Mutating a minibinder against the archaeal protein ThiS

The target is the thiamine biosynthesis protein ThiS from Archaea: MEIKIKNSTNLKELRLKREWEEELPGESTIGDLLTKLNLNKLKNEDGSLSTLVLIFKNKKSVRSTSEKLADGDEVKLIPTVSGG

The starting design is a minibinder of 93 residues: SRRRLRRLKRRLNRMMEEADENAGKAARGDPNALSAASIRRSRVELLRTIREMLREIRGLSPEDRENNLLMMIAALSYSDAELEAAEAREAAQ

Structure prediction before any mutation:
Amino acid sequence: MEIKIKNSTNLKELRLKREWEEELPGESTIGDLLTKLNLNKLKNEDGSLSTLVLIFKNKKSVRSTSEKLADGDEVKLIPTVSGG
Amino acid sequence: SRRRLRRLKRRLNRMMEEADENAGKAARGDPNALSAASIRRSRVELLRTIREMLREIRGLSPEDRENNLLMMIAALSYSDAELEAAEAREAAQ
Repeated sequence: MEIKIKNSTNLKELRLKREWEEELPGESTIGDLLTKLNLNKLKNEDGSLSTLVLIFKNKKSVRSTSEKLADGDEVKLIPTVSGG
Repeated sequence: SRRRLRRLKRRLNRMMEEADENAGKAARGDPNALSAASIRRSRVELLRTIREMLREIRGLSPEDRENNLLMMIAALSYSDAELEAAEAREAAQ
């Protein structure tokens, strides 16, 4: 499946582009996406997401790594701390 | 003002962190988890914070307004999950 990703964070340590598309296997989750992006630090042990970055799927808040993805979904990252 | 908006966002972020932590406590049966009644009372401050933020973002660019609105939506979602976890725990007792 193809996922559209928008990064509105200014967190350089995440090493993410501003906007791109990722290819994932069918049945992939938000957790699988984060692993592919080397962002496992955003995953908590209990399957929840760190509050360092807010993640949205199609403008709906995502709170769990088990949230499923579908072809054409838009994933947006927003910082929890204002950049001013 | 921009400084006031930053303070409100920090408060909102703290509320999200606390809600997430408390939802985890409720899910694992921690005796220190907040009751549903306590969470309902604290939602008043969350809604007040959101109302103040809505006033502060009116002068921002369309993109900045949208990002702030999404943050408010996330905070409500965290609060809803916290309350849901507490209610589920209490129903099981």

The site includes the target's strand residues L54, F56, K76 and I78, along with loop residues such as N44, S48, L49, T51, R63 and T80. The binder faces it with helices 1 and 3. All structures and outcomes here come from computational predictions evaluated at the interface, and none is measured. Each mutant is made from, and compared with, the current lead, which at first is the starting design.

What does D20Q do in helix 1 of the binder? It far outperforms the starting design in silico. The aspartate only grazes the target's N44 and S48, whereas glutamine hydrogen-bonds to N44 and the backbone of L49 while resting against S48. Its extra length and its ability to donate hydrogen bonds probably let it engage this loop. The mutant becomes the current lead, and D20Q is carried forward.

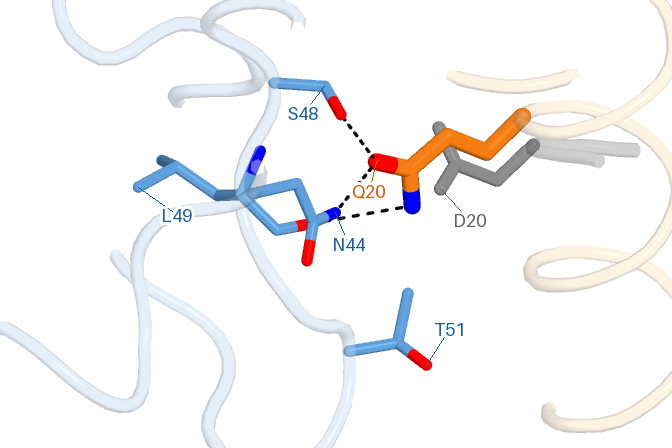
D20Q is shown with the old side chain in gray, the new one in orange, and target residues N44, S48, L49 and T51 in blue. These views use one predicted model apiece and draw its polar contacts as dashes; only those that persist from model to model count as bonds in the text.

How does Y78I fare in helix 3? It is predicted to be severely damaging. The tyrosine lies against the target's T51 and R63, but isoleucine makes no lasting contact, and binder L70 also loses touch with target K76. A shorter, branched side chain seems unable to span the same gap. The current lead keeps Y78.

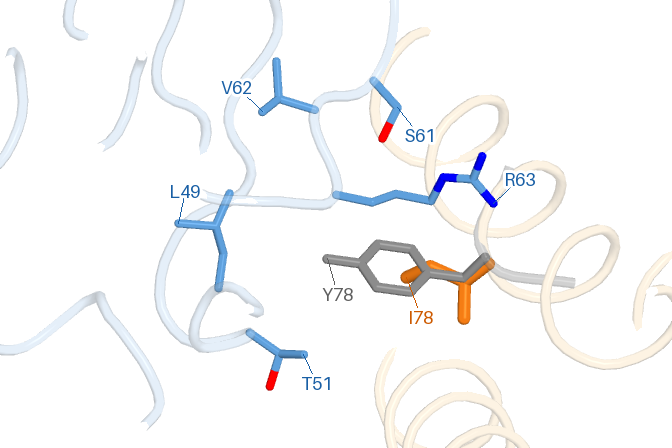
Y78I is shown with target residues L49, T51, S61, V62 and R63.

What about leucine at the same position, Y78L? The calculation strongly disfavors it, and it is dropped. Leucine branches farther from the backbone and generally suits a helix better than isoleucine, yet it too gives up the contacts with target T51 and R63. Being hydrophobic and comfortable in a helix is apparently not enough here.

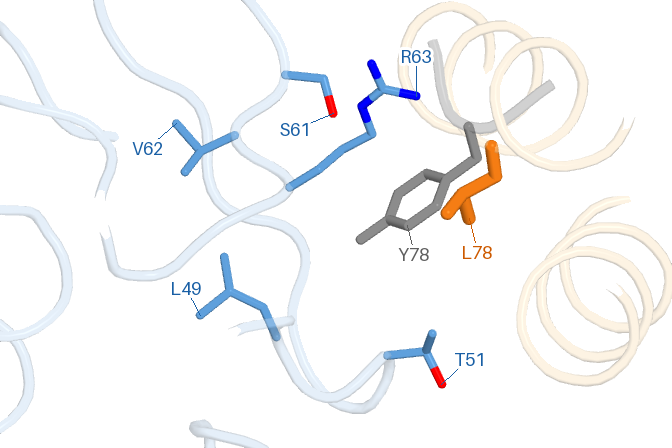
Y78L appears beside target residues L49, T51, S61, V62 and R63.

What happens with S77R, next door in helix 3? This mutant is expected to be a weaker binder than the current lead. Serine hydrogen-bonds to the target's R63, while arginine leans on the target's S61 instead. Elsewhere, binder N13 gains a hydrogen bond to target T80, and binder L70 parts from target K76. A long, positive side chain may be a poor neighbor for R63, so the serine stays.

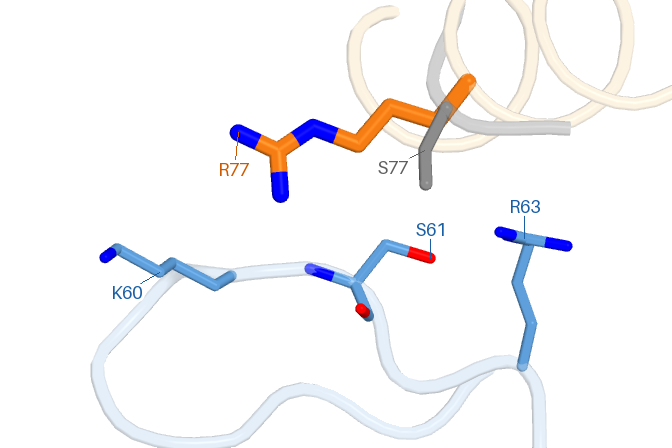
S77R is drawn with target residues K60, S61 and R63.

How does the design respond to N67Y, earlier in helix 3? It underperforms in silico, and N67 is retained. Asparagine hydrogen-bonds to the target's K76 and sits against I78. Tyrosine still meets I78, and both touches target P79 and hydrogen-bonds to its backbone, but the bond to K76 is gone and binder M71 no longer meets target L54. The new contacts apparently fail to repay those lost on the strands.

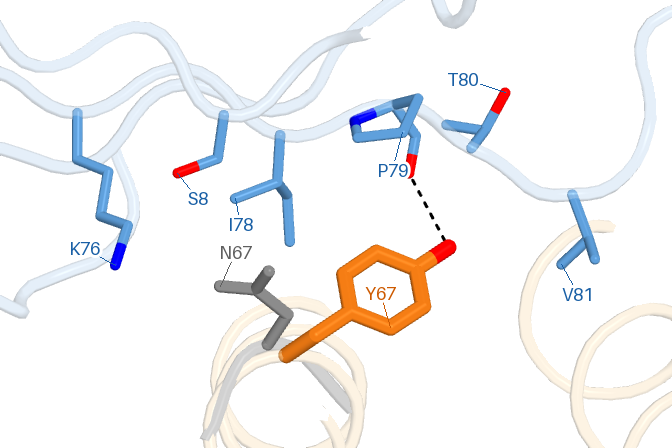
N67Y is shown among target residues S8, K76, I78, P79, T80 and V81.

What does a polar side chain do at binder position 78, in Y78Q? The mutation is predicted to be highly deleterious and is not kept. Glutamine is flexible and can form hydrogen bonds, but it finds no consistent partner where tyrosine meets target T51 and R63. This suggests that the broad, flat ring matters, in line with the common tendency of aromatic rings to lie against arginine.

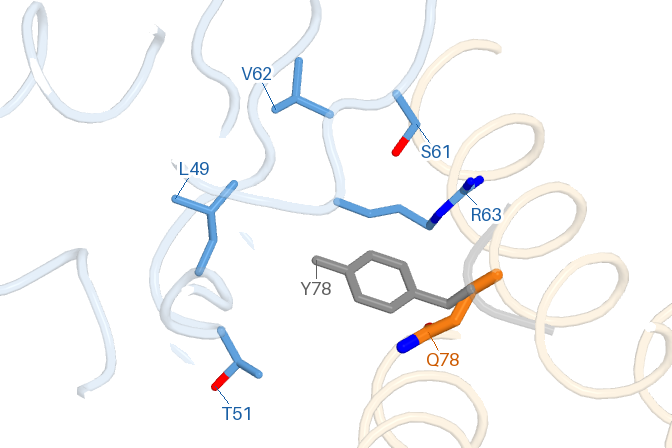
Y78Q is pictured with target residues L49, T51, S61, V62 and R63.

And if that side chain is a methyl group, as in Y78A? The mutant underperforms the current lead by a wide margin in silico. Alanine loses target T51 and only brushes R63. Other contacts go too: binder Q20 with the target's L49 backbone, binder L70 with target K76, and binder A81 with target R63. The tyrosine, which stays, may therefore help seat the wider interface.

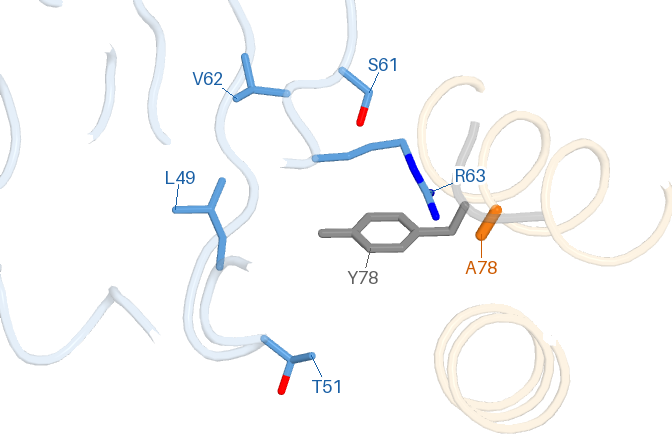
Y78A is seen alongside target residues L49, T51, S61, V62 and R63.

What is the effect of L70P in helix 3? It is heavily disfavored by the calculation and is discarded. In the current lead, the leucine rests against the target's F56 and K76. With proline, the prediction cannot place the binder reliably, so there are no new contacts to interpret. Proline lacks the backbone hydrogen-bond donor that a helix needs, and it plausibly distorts helix 3 as well as removing a hydrophobic contact.

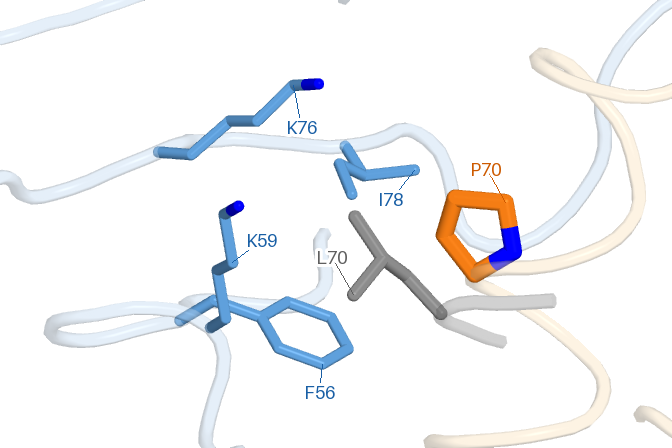
L70P is shown with target residues F56, K59, K76 and I78.

How does Q20Y compare, back in helix 1? It is expected to be a weaker binder, so Q20 remains. Tyrosine stays against the target's S48 and hydrogen-bonds to it, but forfeits glutamine's bonds to target N44 and the L49 backbone. Binder L70, Y78 and A81 also lose their respective contacts with target K76, T51 and R63. Accommodating the ring may shift the binder on the site.

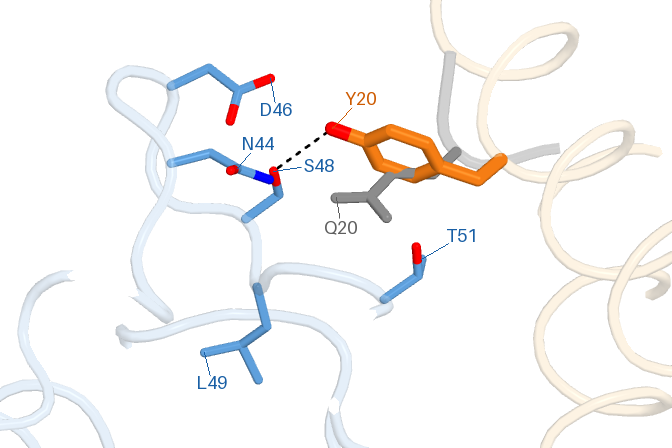
Q20Y is drawn beside target residues N44, D46, S48, L49 and T51.

What comes of A81D, farther along helix 3? It is predicted to be beneficial. Alanine already touches the target's R63, and aspartate keeps that contact while adding a salt bridge, the likely source of the gain. Binder S77 now rests against R63 instead of hydrogen-bonding to it, and binder L70 loses its contact with target K76. The current lead becomes D20Q/A81D.

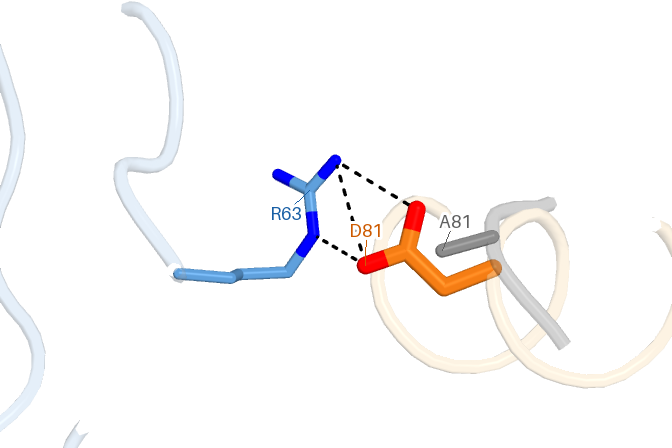
A81D is shown next to target residue R63.

How does Y78L behave now that D81 is present? Again it greatly underperforms in silico. Leucine barely reaches target R63 and does not replace tyrosine's contact with T51. A salt bridge appears between the binder's E63 and the target's R18, but neither this nor D81 seems to compensate for the missing ring. The current lead is unchanged.

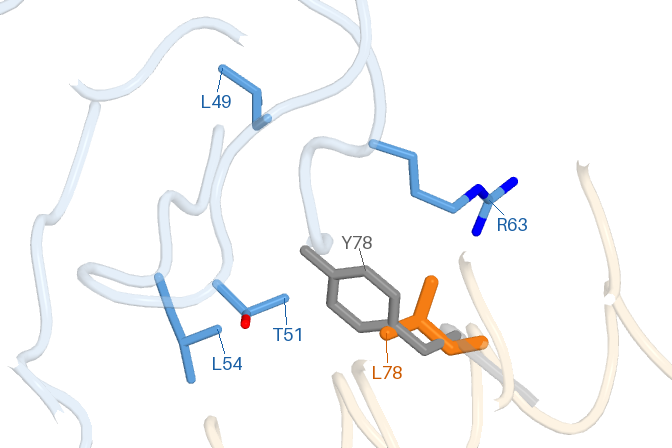
Y78L is pictured with target residues L49, T51, L54 and R63.

What does R6T change, near the start of helix 1? It is predicted to be neutral and is not carried forward. Arginine has only a glancing contact with G84 at the end of the target chain, and threonine has no persistent contact. There seems to be little at the interface for this mutation to disturb.

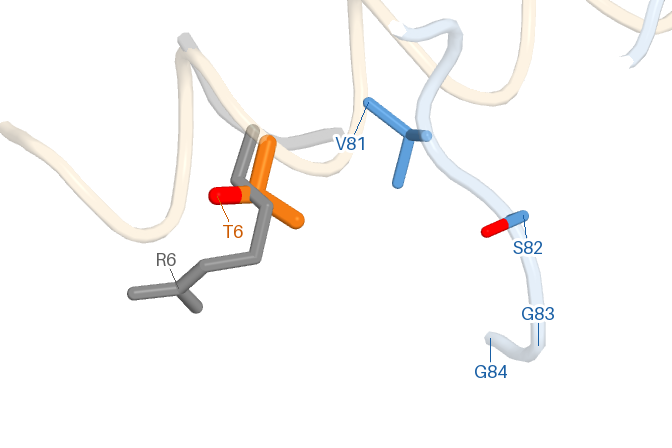
R6T appears with target residues V81, S82, G83 and G84.

What follows from Q20G in helix 1? The mutant is expected to be a much weaker binder. In the current lead, glutamine hydrogen-bonds to the backbone of target L49, whereas glycine has no side chain with which to reach the loop. Binder M71 also loses contact with target T80. The missing bond is a likely cause, perhaps compounded by glycine's tendency to loosen helices, and Q20 is kept.

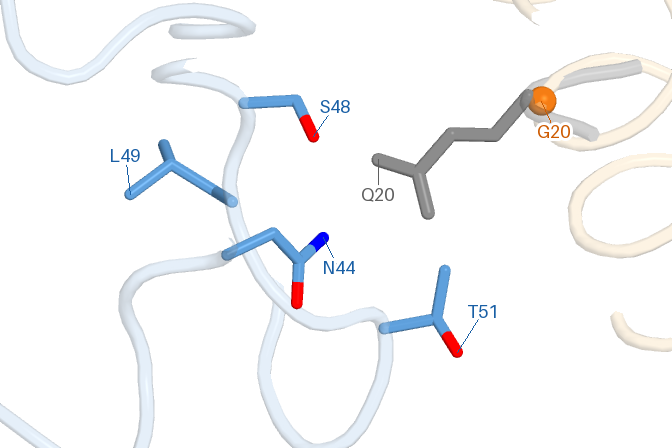
Q20G is shown with target residues N44, S48, L49 and T51.

How does E17Q fare, about a turn earlier in helix 1? It is predicted to be tolerated, leaving the design about level with the current lead. Glutamate skims the target's T51, and glutamine settles more fully against it. Neither the closer contact nor the loss of charge brings a clear computed benefit, so E17 stays.

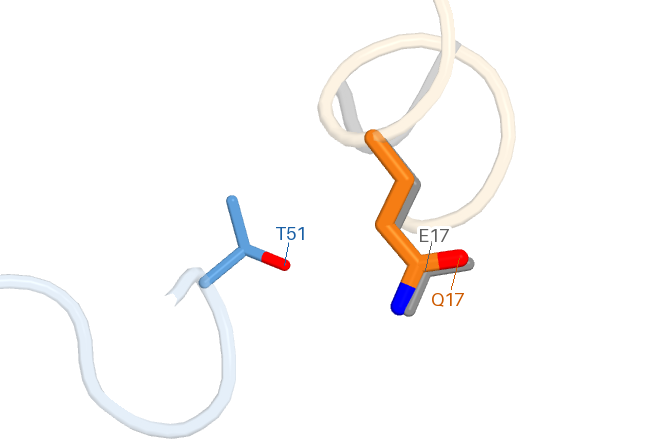
E17Q is drawn next to target residue T51.

What happens when one acid replaces another in helix 3, in D81E? The calculation strongly disfavors the mutation. Both side chains lie against target R63 and form a salt bridge with it, while binder S77 switches from resting against R63 back to hydrogen-bonding with it. These contacts do not explain so large a drop. Glutamate's extra length may fit less comfortably, but that is conjecture. The current lead keeps D81.

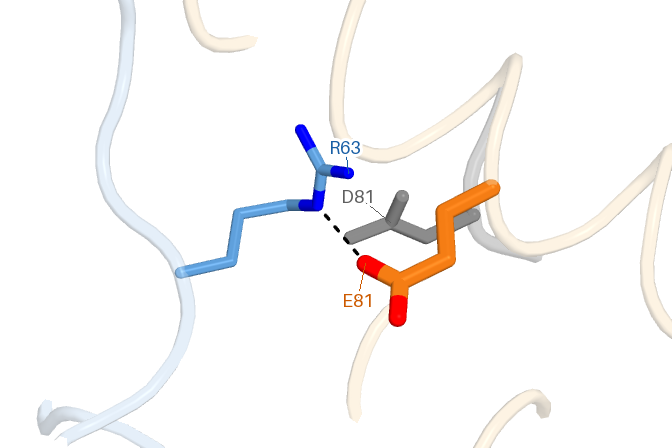
D81E is pictured beside target residue R63.

What does S77A do, one turn before D81? It outperforms the current lead in silico. Serine here touches the target's R63 without hydrogen-bonding to it, and alanine makes the same contact, so the contacts alone do not account for the gain. Alanine may help by removing a hydroxyl that has no partner on the target and by stabilizing helix 3. The current lead becomes D20Q/S77A/A81D.

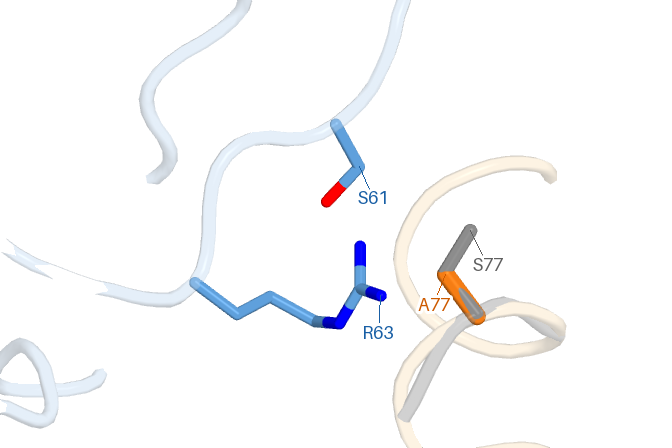
S77A is shown with target residues S61 and R63.

What about an aromatic ring at that position, A77Y? It is predicted to be severely damaging, and A77 is retained. Alanine fits against target R63, but the tyrosine mutant yields no dependable binding arrangement from which to read contacts. Crowding is a reasonable inference, since arginine, another large residue, is also disfavored here.

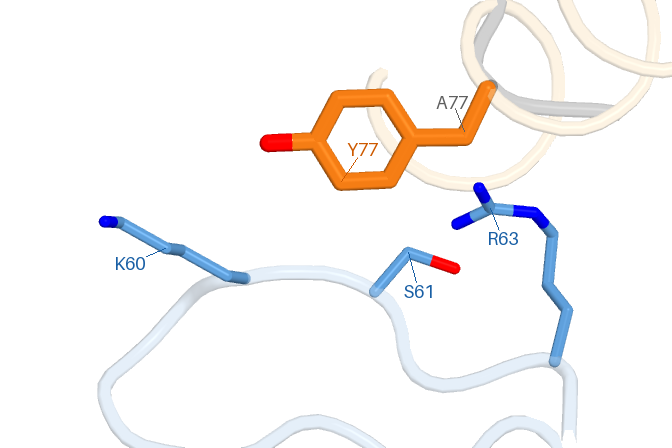
A77Y is laid onto the earlier design's pose, with target residues K60, S61 and R63.

How does R2N affect the design, at the beginning of helix 1? It performs about the same as the current lead in silico and is not adopted. Neither arginine nor asparagine stays in contact with the target, which probably explains the lack of effect.

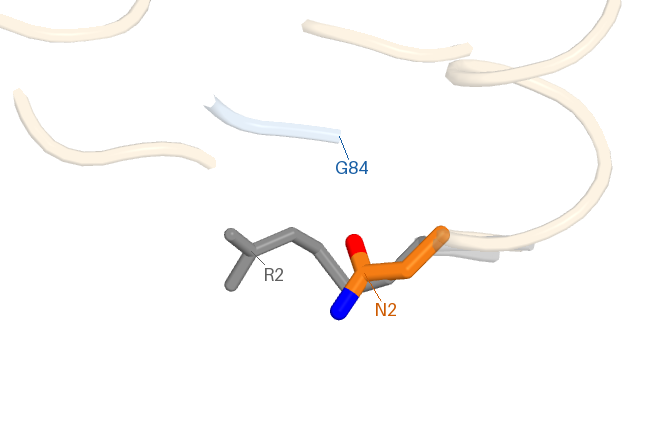
R2N is drawn with target residue G84.

The best design overall is D20Q/S77A/A81D, which far outperforms the starting design in silico and has a confidently predicted interface. Its sequence is: SRRRLRRLKRRLNRMMEEAQENAGKAARGDPNALSAASIRRSRVELLRTIREMLREIRGLSPEDRENNLLMMIAALAYSDDELEAAEAREAAQ

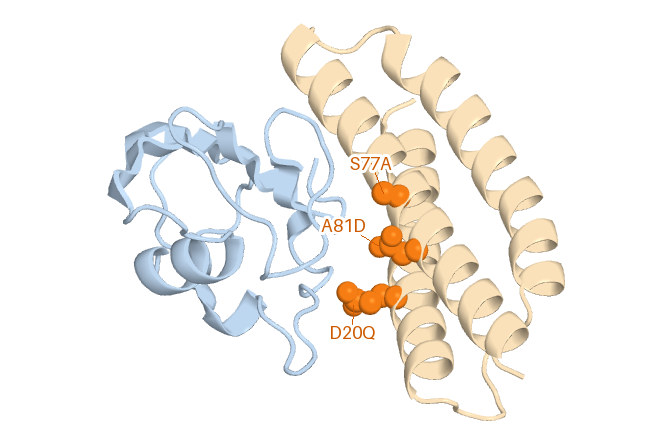
The whole final complex is shown with the target in pale blue, the binder in pale orange, and the side chains of D20Q/S77A/A81D as orange spheres.

What does this target want from a binder? The predictions favor a closely fitted set of helix 3 side chains around the target's R63: a small alanine at binder position 77, a tyrosine at 78 that also reaches target T51, and an aspartate at 81 for the salt bridge. In helix 1, they favor glutamine at position 20, which hydrogen-bonds to the target's L49 backbone, over aspartate, tyrosine or glycine.

Across the strands, the modelled interface is largely hydrophobic, with binder M16, L70, M71 and A74 together covering target L54, F56 and I78. Beside them, binder E66 forms a salt bridge and binder N67 a hydrogen bond with target K76. Of these binder positions, only 67 and 70 are mutated here, so the case for the others rests on their contacts alone.

The predictions argue against replacing the binder's Y78 with an aliphatic residue or glutamine, placing bulky side chains at 77 or tyrosine at 67, lengthening D81 to glutamate, or putting proline at 70. They leave more freedom at binder positions 2, 6 and 17, where the polar replacements tried make little difference.